The surface covered by this nanobody brought together the target's N-terminal tail, several stretches of helix, a short loop and a little of one strand. The target was a PadR family transcriptional regulator from an Acidobacteriota bacterium.

Target sequence: MARSLLTDFELMILLATLRVGEGAYGVAIAREIERTGGRRVVLGAVYTALDRLERNGLVTSTVGEPTAERGGRAKRIFEVTPVGVRAVRSTQNALVSLWTGLPELKGAPS

Starting nanobody sequence: DVQLVESGGGLVQPGGSLRLSCAASESIFRNNAMAWYRQGPGEQRELVAVINSYGIIDYADSVKGRFTISRDNAKNMVYLLMSNLRPEDTAVYYCNRLPDGPWGQGTQVTVSS

Folding the sequences together gives this model.
Amino acid sequence: MARSLLTDFELMILLATLRVGEGAYGVAIAREIERTGGRRVVLGAVYTALDRLERNGLVTSTVGEPTAERGGRAKRIFEVTPVGVRAVRSTQNALVSLWTGLPELKGAPS
Amino acid sequence: DVQLVESGGGLVQPGGSLRLSCAASESIFRNNAMAWYRQGPGEQRELVAVINSYGIIDYADSVKGRFTISRDNAKNMVYLLMSNLRPEDTAVYYCNRLPDGPWGQGTQVTVSS
Repeated sequence: MARSLLTDFELMILLATLRVGEGAYGVAIAREIERTGGRRVVLGAVYTALDRLERNGLVTSTVGEPTAERGGRAKRIFEVTPVGVRAVRSTQNALVSLWTGLPELKGAPS
Repeated sequence: DVQLVESGGGLVQPGGSLRLSCAASESIFRNNAMAWYRQGPGEQRELVAVINSYGIIDYADSVKGRFTISRDNAKNMVYLLMSNLRPEDTAVYYCNRLPDGPWGQGTQVTVSS
């Protein structure tokens, strides 16, 4: 069976989760994607993707401590697993391999 | 009702090979990590190999280099190719989705001279 690459959204979610680091919850992940991508992300879509990623072992989640920020409610904290890191690397390597050596992507002359 | 059916077990000499098959319903198989487990005499069921829907694979240390898990998404099939079999591989082998799912009857693998 051929391996499937991550979708662009799945890749962004995993990278954002890694960048947020300790205590990565859905809103923080969504904010990180928006910060770098310059567009809004639907929080429901982030959780849908995270659920599939978790079913496939790329992330894990735990229930974190309640905070005043969330009205005292606990939140799901996500962590990228070693399997998730390998999936990011595989997708990244495939993209870089396709990118490298394309004259059309060199600096812009006039 | 939706089922898992394991097959391909049998009696084999040490050093031999077997290929196990698992037919799963679409609802169990699609977009899920699939795994092989085994339960030896008087032992708890243990995880042997996992293949997720992205094709990423992990093995128990005891079977690394000897066993190969694969999946056929078009047929909703999972396979376990077992090579260089040892008496300690004797067990009933089960297929399932992660993190949990229904259990089939399993397929018996017996390795003895």

All structures were predicted, and the effect of each edit was judged from the computed interface, not measured. Residues are numbered sequentially along each chain, not by an antibody scheme. Each trial was made from, and compared with, the best design so far, called the parent.

Trial 1 made two edits, N52H and S53F, in CDR2, the second of the nanobody's three binding loops. The starting design could not be placed reliably on the target, so neither old residue had known contacts. The pair was disfavored by the calculation and dropped. The variant's placement was also uncertain, leaving no structural explanation.

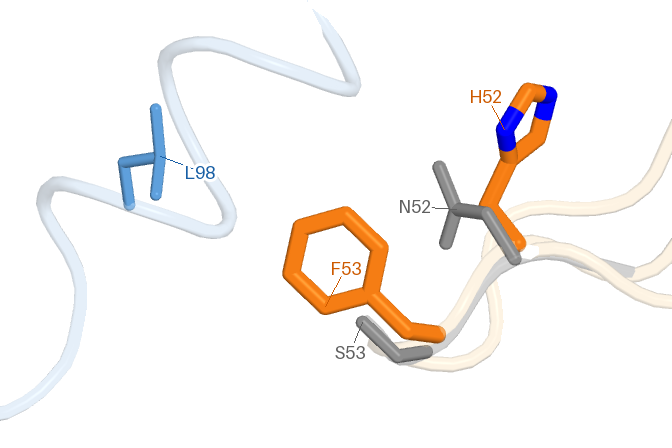
Binder edits N52H and S53F near target L98, with the old binder laid onto the new pose, old side chains in gray, new ones in orange and the target in blue. Dashes in these pictures mark polar contacts in a single prediction; some don't hold up in repeat predictions, and the text doesn't count them.

Trial 2 made L98Y in CDR3, where the leucine likewise had no assignable partner. Predicted binding was weaker, and leucine stayed. Without a dependable pose, the cost of the larger aromatic side chain could not be traced.

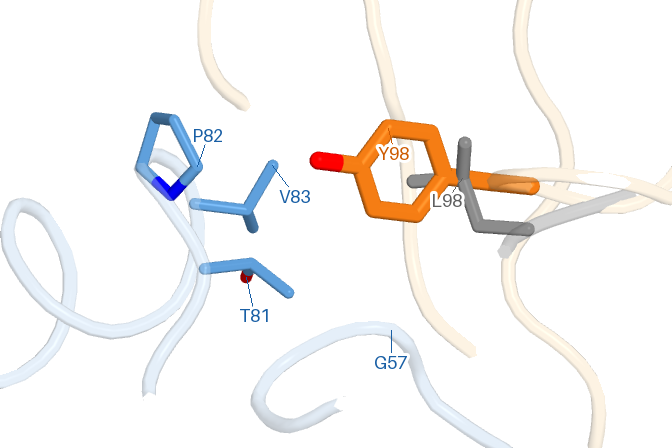
Binder edit L98Y with target G57, T81, P82 and V83, the old binder laid onto the new pose.

In trial 3, A33L enlarged a CDR1 alanine whose contacts were also unknown. The edit was predicted to be damaging and was not kept. The complex remained too uncertain to show whether bulk was the problem.

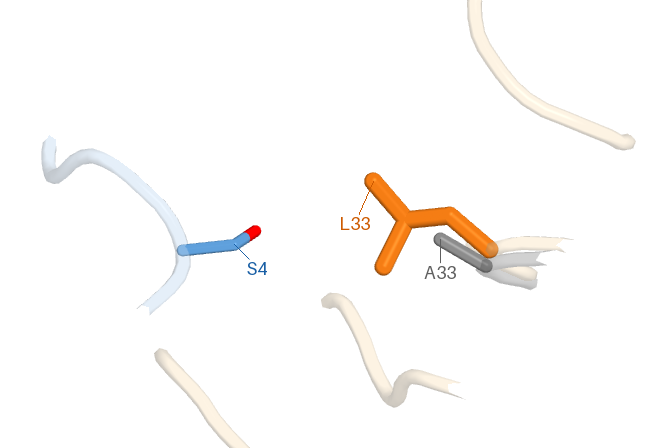
Binder edit A33L near target S4, the old binder laid onto the new pose.

Trial 4 introduced N31D in CDR1, exchanging an asparagine with no established contacts for a negatively charged residue of similar shape. This was favored by the calculation and became the parent. The nanobody now had a credible pose, in which its D31 lay against target R52, formed a salt bridge with it, and made a backbone hydrogen bond to target N56. Asparagine cannot form a salt bridge, so the added charge probably helped settle the binder here.

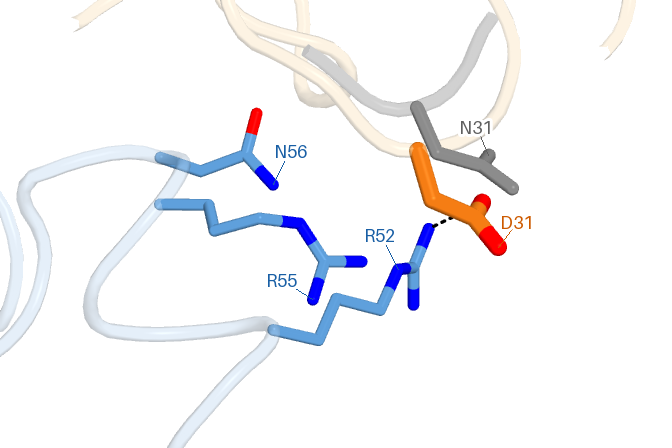
Binder edit N31D with target R52, R55 and N56.

Trial 5 tested N52Y in CDR2. The binder's asparagine rested against target N56 and hydrogen-bonded to its backbone. Predicted binding was far weaker, and the parent stood. No reliable pose remained, plausibly because a tyrosine ring could not fit where a short amide had reached the target's main chain.

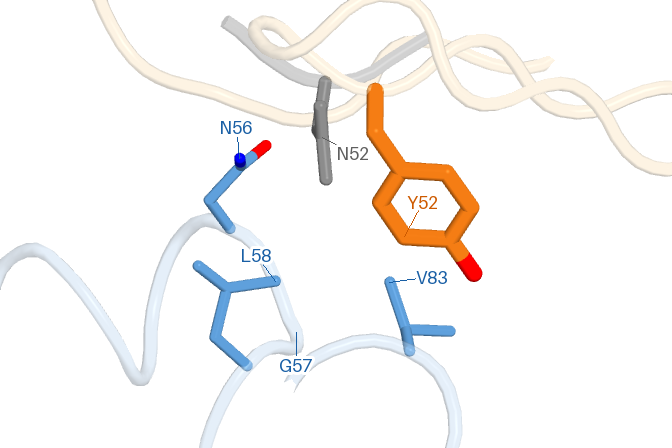
Binder edit N52Y with target N56, G57, L58 and V83.

In trial 6, Y54F removed only the hydroxyl from a CDR2 tyrosine. That tyrosine nestled among target L6, E10, N56 and L58, and hydrogen-bonded to target E10 and R52. The edit was strongly disfavored by the calculation and discarded. The binder's placement became uncertain even though the ring remained, suggesting that the hydroxyl, which can both donate and accept hydrogen bonds, was central to the fit.

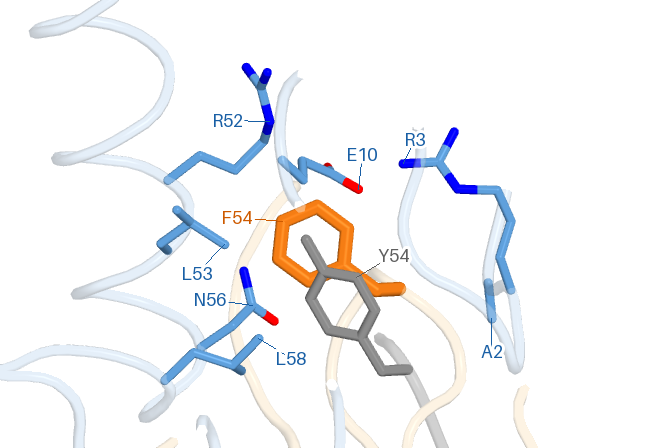
Binder edit Y54F amid target residues including E10, R52, L53, N56 and L58.

Trial 7 combined N52D with Y54F, altering both the asparagine bonded to the backbone of target N56 and the tyrosine bonded to target E10 and R52. The combination was predicted to be severely damaging and was rejected. It gave no trustworthy pose. Aspartate lacks asparagine's side-chain hydrogen-bond donor, but Y54F alone had already caused a large loss, so the share due to N52D was unclear.

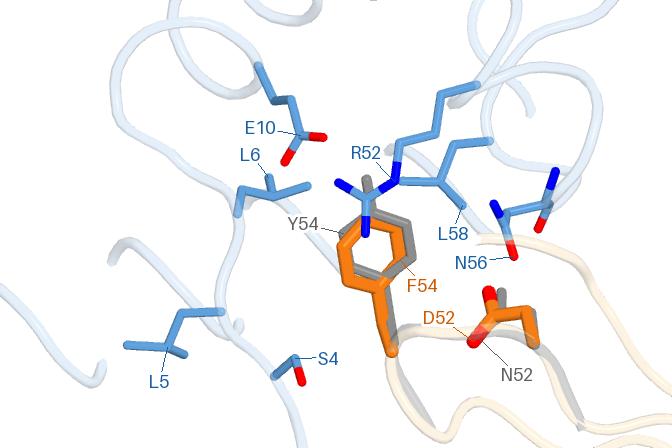
Binder edits N52D and Y54F laid onto the parent's pose, near target L6, E10, R52, N56 and L58.

Trial 8 paired A33G in CDR1 with N52P in CDR2. Both old residues hydrogen-bonded to target N56, the alanine through its own backbone. Predicted binding was much weaker, so the parent was retained. The variant could not be positioned reliably. Proline removes the side-chain amide and constrains the backbone, while glycine loosens it, and this trial alone could not separate those effects.

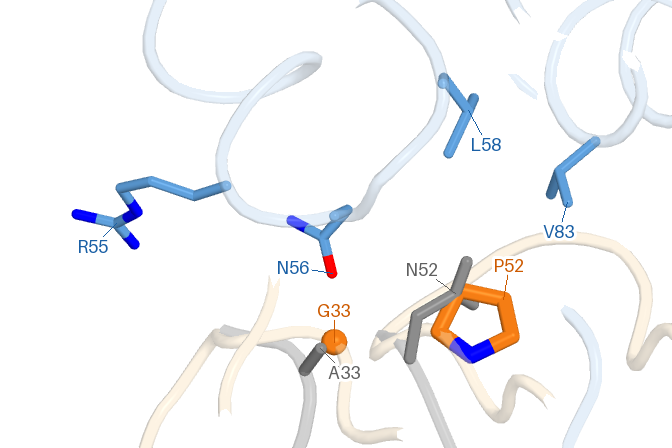
Binder edits A33G and N52P with target R55, N56, L58 and V83.

Trial 9 paired A33G with D58E in CDR2. The alanine had its backbone bond to target N56, whereas the aspartate made no consistent contact. These edits were predicted to be advantageous, and both joined N31D in the parent. Binder G33 kept the bond to target N56 and added a main-chain hydrogen bond with the backbone of target R55. Binder E58 lay against target V83 and formed a salt bridge with target R86, while binder P99 came to rest on target R55. Glycine may have allowed a closer approach, and glutamate's extra methylene may have supplied the reach to the arginine, but neither edit could be credited alone. The result also made proline the likelier culprit in trial 8.

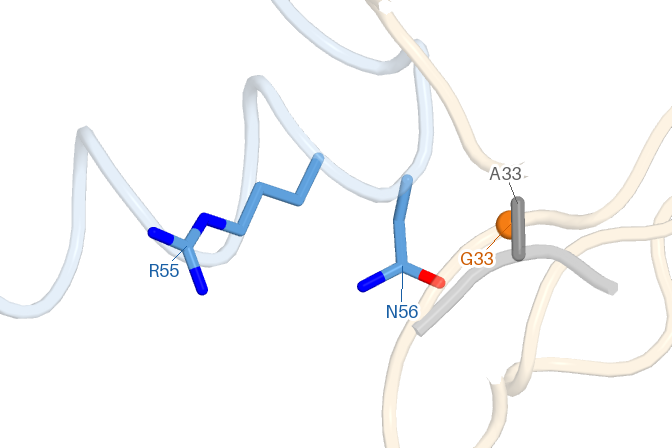
Binder edit A33G with target R55 and N56.

In trial 10, D100G removed a CDR3 side chain that had no lasting contact with the target. The edit was predicted to be tolerated, with about the same outcome as the parent, and was not adopted. Glycine found no partner either. Binder P99 lost its contact with target R55, which suggested that this contact contributed little.

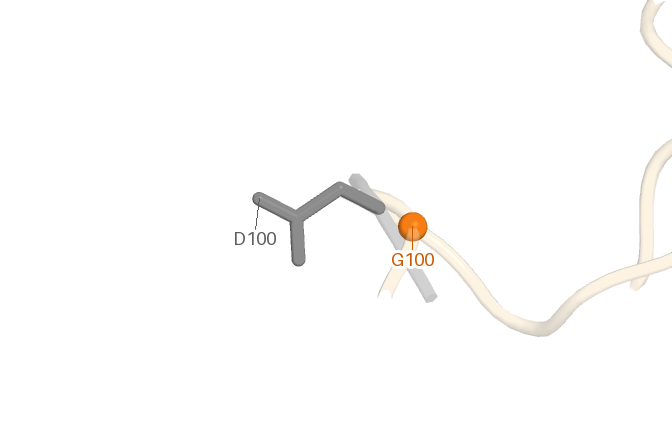
Binder edit D100G, with no target residue close enough to be drawn.

Trial 11 made Y54F in the updated parent. Here the tyrosine contacted target S4, L6, E10, N56 and L58, with a hydrogen bond to E10 and a backbone-to-backbone bond with S4. Predicted binding was far weaker, and tyrosine stayed. The pose was again lost, so the contacts gained in trial 9 apparently could not compensate for the missing hydroxyl.

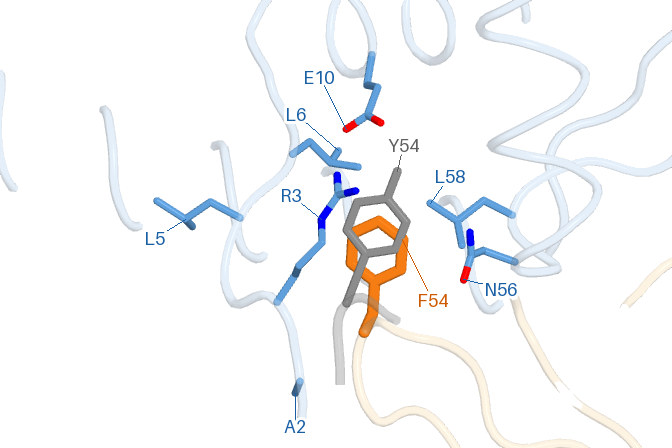
Binder edit Y54F amid target residues including L5, L6, E10, N56 and L58.

Trial 12 introduced N32R in CDR1, where the asparagine only grazed target R55 and N56. The calculation disfavored the edit, and it was dropped. The new arginine pressed against target R55, bringing positive charges together, and their repulsion probably outweighed the added packing.

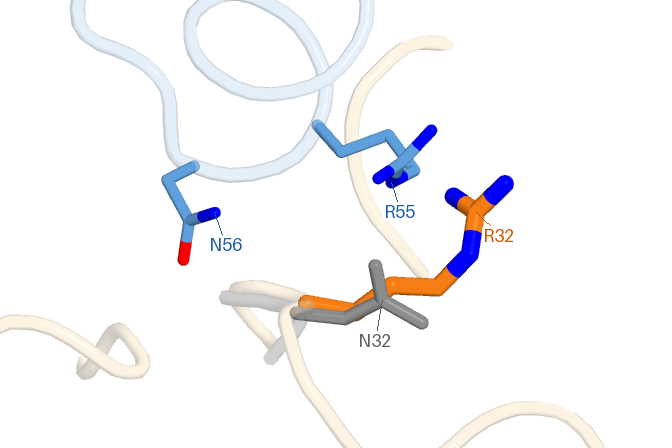
Binder edit N32R with target R55 and N56.

In trial 13, I51V shortened a CDR2 isoleucine that had no persistent target contact. Predicted binding was essentially unchanged, and the parent kept isoleucine. The valine and the binder's framework residue R71 both met target M1, and binder P99 met target E54. These additions brought no evident benefit, perhaps in part because a chain's first residue is often too mobile to offer much grip.

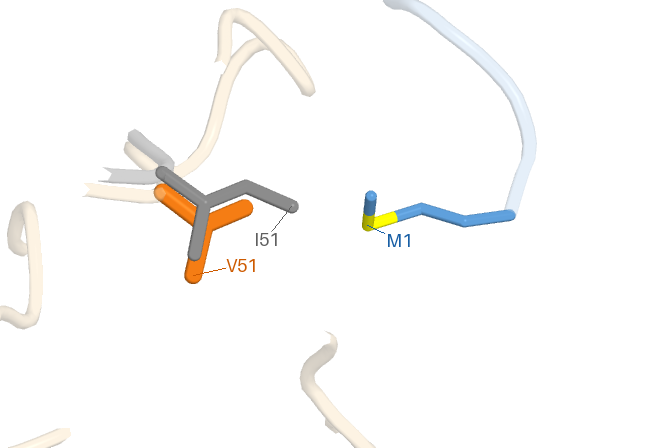
Binder edit I51V with target M1.

Trial 14 made N52G and G55S in CDR2. The asparagine held the backbone of target N56, and the glycine brushed target M1, A2 and R3. The pair was heavily disfavored by the calculation and set aside. No dependable pose emerged. Loss of the amide would fit the earlier results at binder position 52, although serine might also have crowded the target's tail or strained a turn suited to glycine.

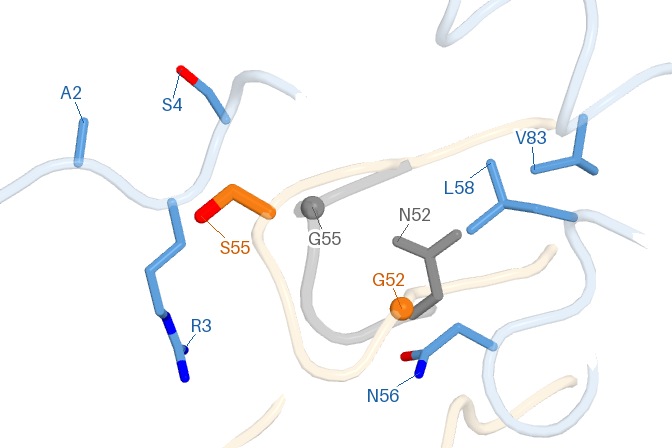
Binder edits N52G and G55S with target A2, R3, S4, N56, L58 and V83.

Trial 15 tested P99K in CDR3, replacing the proline that leaned on target R55. Predicted binding was far stronger, and the variant became the parent. Binder K99 lay along target E54 and formed a salt bridge with it, while binder R71 gained contact with target M1. The long, positively charged side chain probably gained more from the glutamate than it lost by approaching the like charge of target R76. Releasing proline's backbone constraint may also have helped.

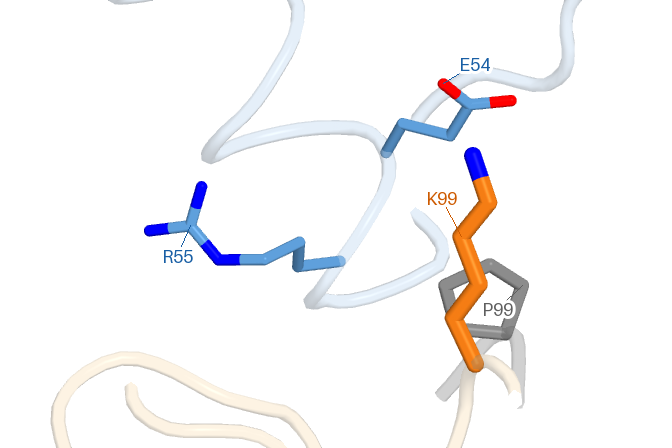
Binder edit P99K with target E54 and R55.

Trial 16 combined D31G and K99V, replacing the binder's salt-bridge partners for target R52 and E54, respectively. Together they were predicted to be damaging, and neither was carried forward. Binder G31 preserved the backbone bond to target N56, but V99 only skimmed target E54 and R55. Losing both salt bridges was the likely cause, though the cost could not be divided between them.

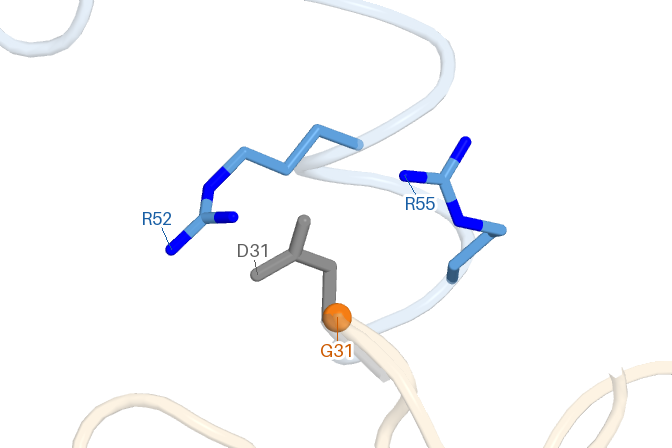
Binder edit D31G with target R52 and R55.

In trial 17, Y54Q and I56Q placed two glutamines in CDR2. The tyrosine had sat among target L6, E10, N56 and L58, hydrogen-bonding to S4, E10 and R52, while the isoleucine covered target V83 and A87. Predicted binding was much weaker, and the parent stood. The variant had no reliable placement. Flexible, polar glutamine was probably a poor substitute for an aromatic ring or a hydrophobic branch, but the separate effects were unresolved.

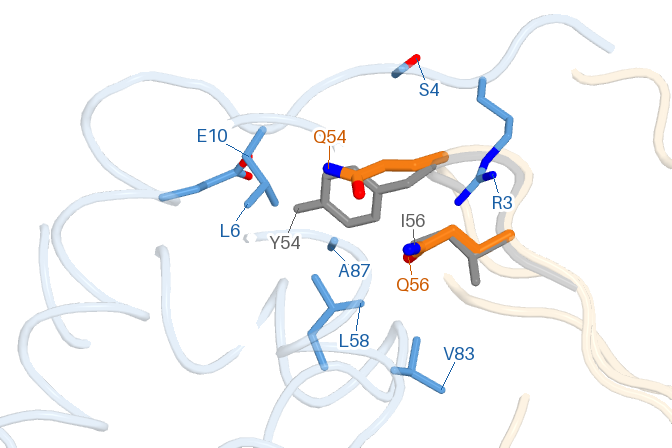
Binder edits Y54Q and I56Q laid onto the parent's pose, near target L6, E10, L58, V83 and A87.

Trial 18 joined Y54F to K99Y, changing the tyrosine bonded to target E10 and R52 and the lysine paired with target E54. The calculation strongly disfavored this variant, and it was rejected. Its pose was too uncertain to assign contacts. The missing hydroxyl at binder position 54 could have sufficed, as in trials 6 and 11, so little could be inferred about K99Y.

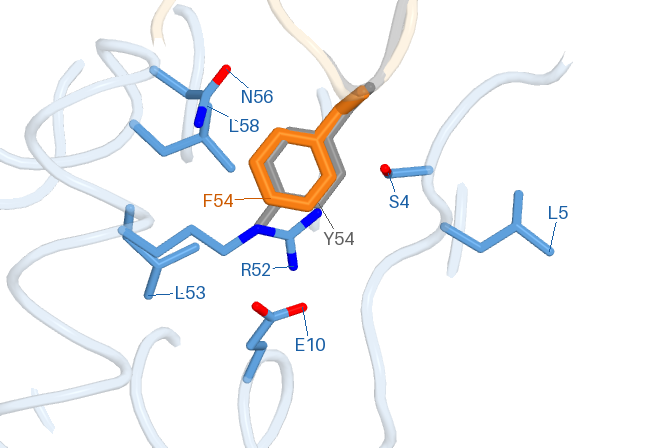
Binder edit Y54F amid target residues including S4, E10, R52, N56 and L58.

The best design overall came from trial 15 and carried N31D, A33G, D58E and P99K. Its predicted binding was far stronger than that of the start, although confidence in the modelled interface was only moderate.

Final nanobody sequence: DVQLVESGGGLVQPGGSLRLSCAASESIFRDNGMAWYRQGPGEQRELVAVINSYGIIEYADSVKGRFTISRDNAKNMVYLLMSNLRPEDTAVYYCNRLKDGPWGQGTQVTVSS

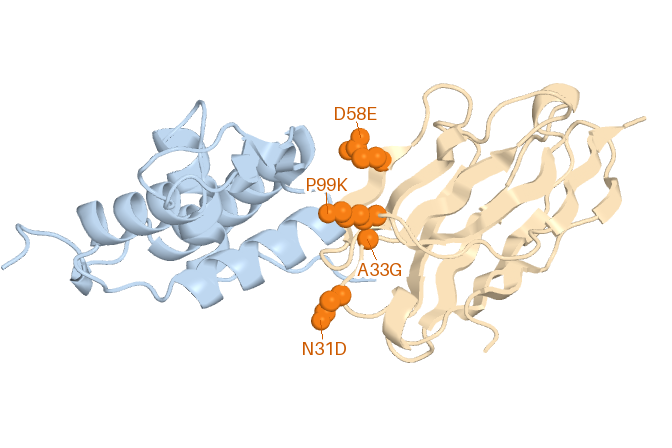
The whole final complex, with the target in pale blue, the binder in pale orange and the side chains that differ from the start as orange spheres.

The predictions favored a binder centred on target N56, which received hydrogen bonds from binder residues D31, G33, N52 and S53. The clearest preference was for tyrosine at binder position 54, with its ring against target L6 and L58 and its hydroxyl available to target E10 and R52. Asparagine was preferred at binder position 52 and a small residue at 33, while isoleucine at 56 supplied hydrophobic cover for target V83 and A87, though it was never edited alone.

Around that centre, the calculation favored complementary charges: aspartate at binder position 31 for target R52, lysine at 99 for target E54 and, less certainly, glutamate at 58 for target R86. The binder changes that the predictions argued against were removing the Y54 hydroxyl, replacing the compact amide of N52, giving up the charges at 31 and 99 together, and placing a positive side chain at 32 beside target R55.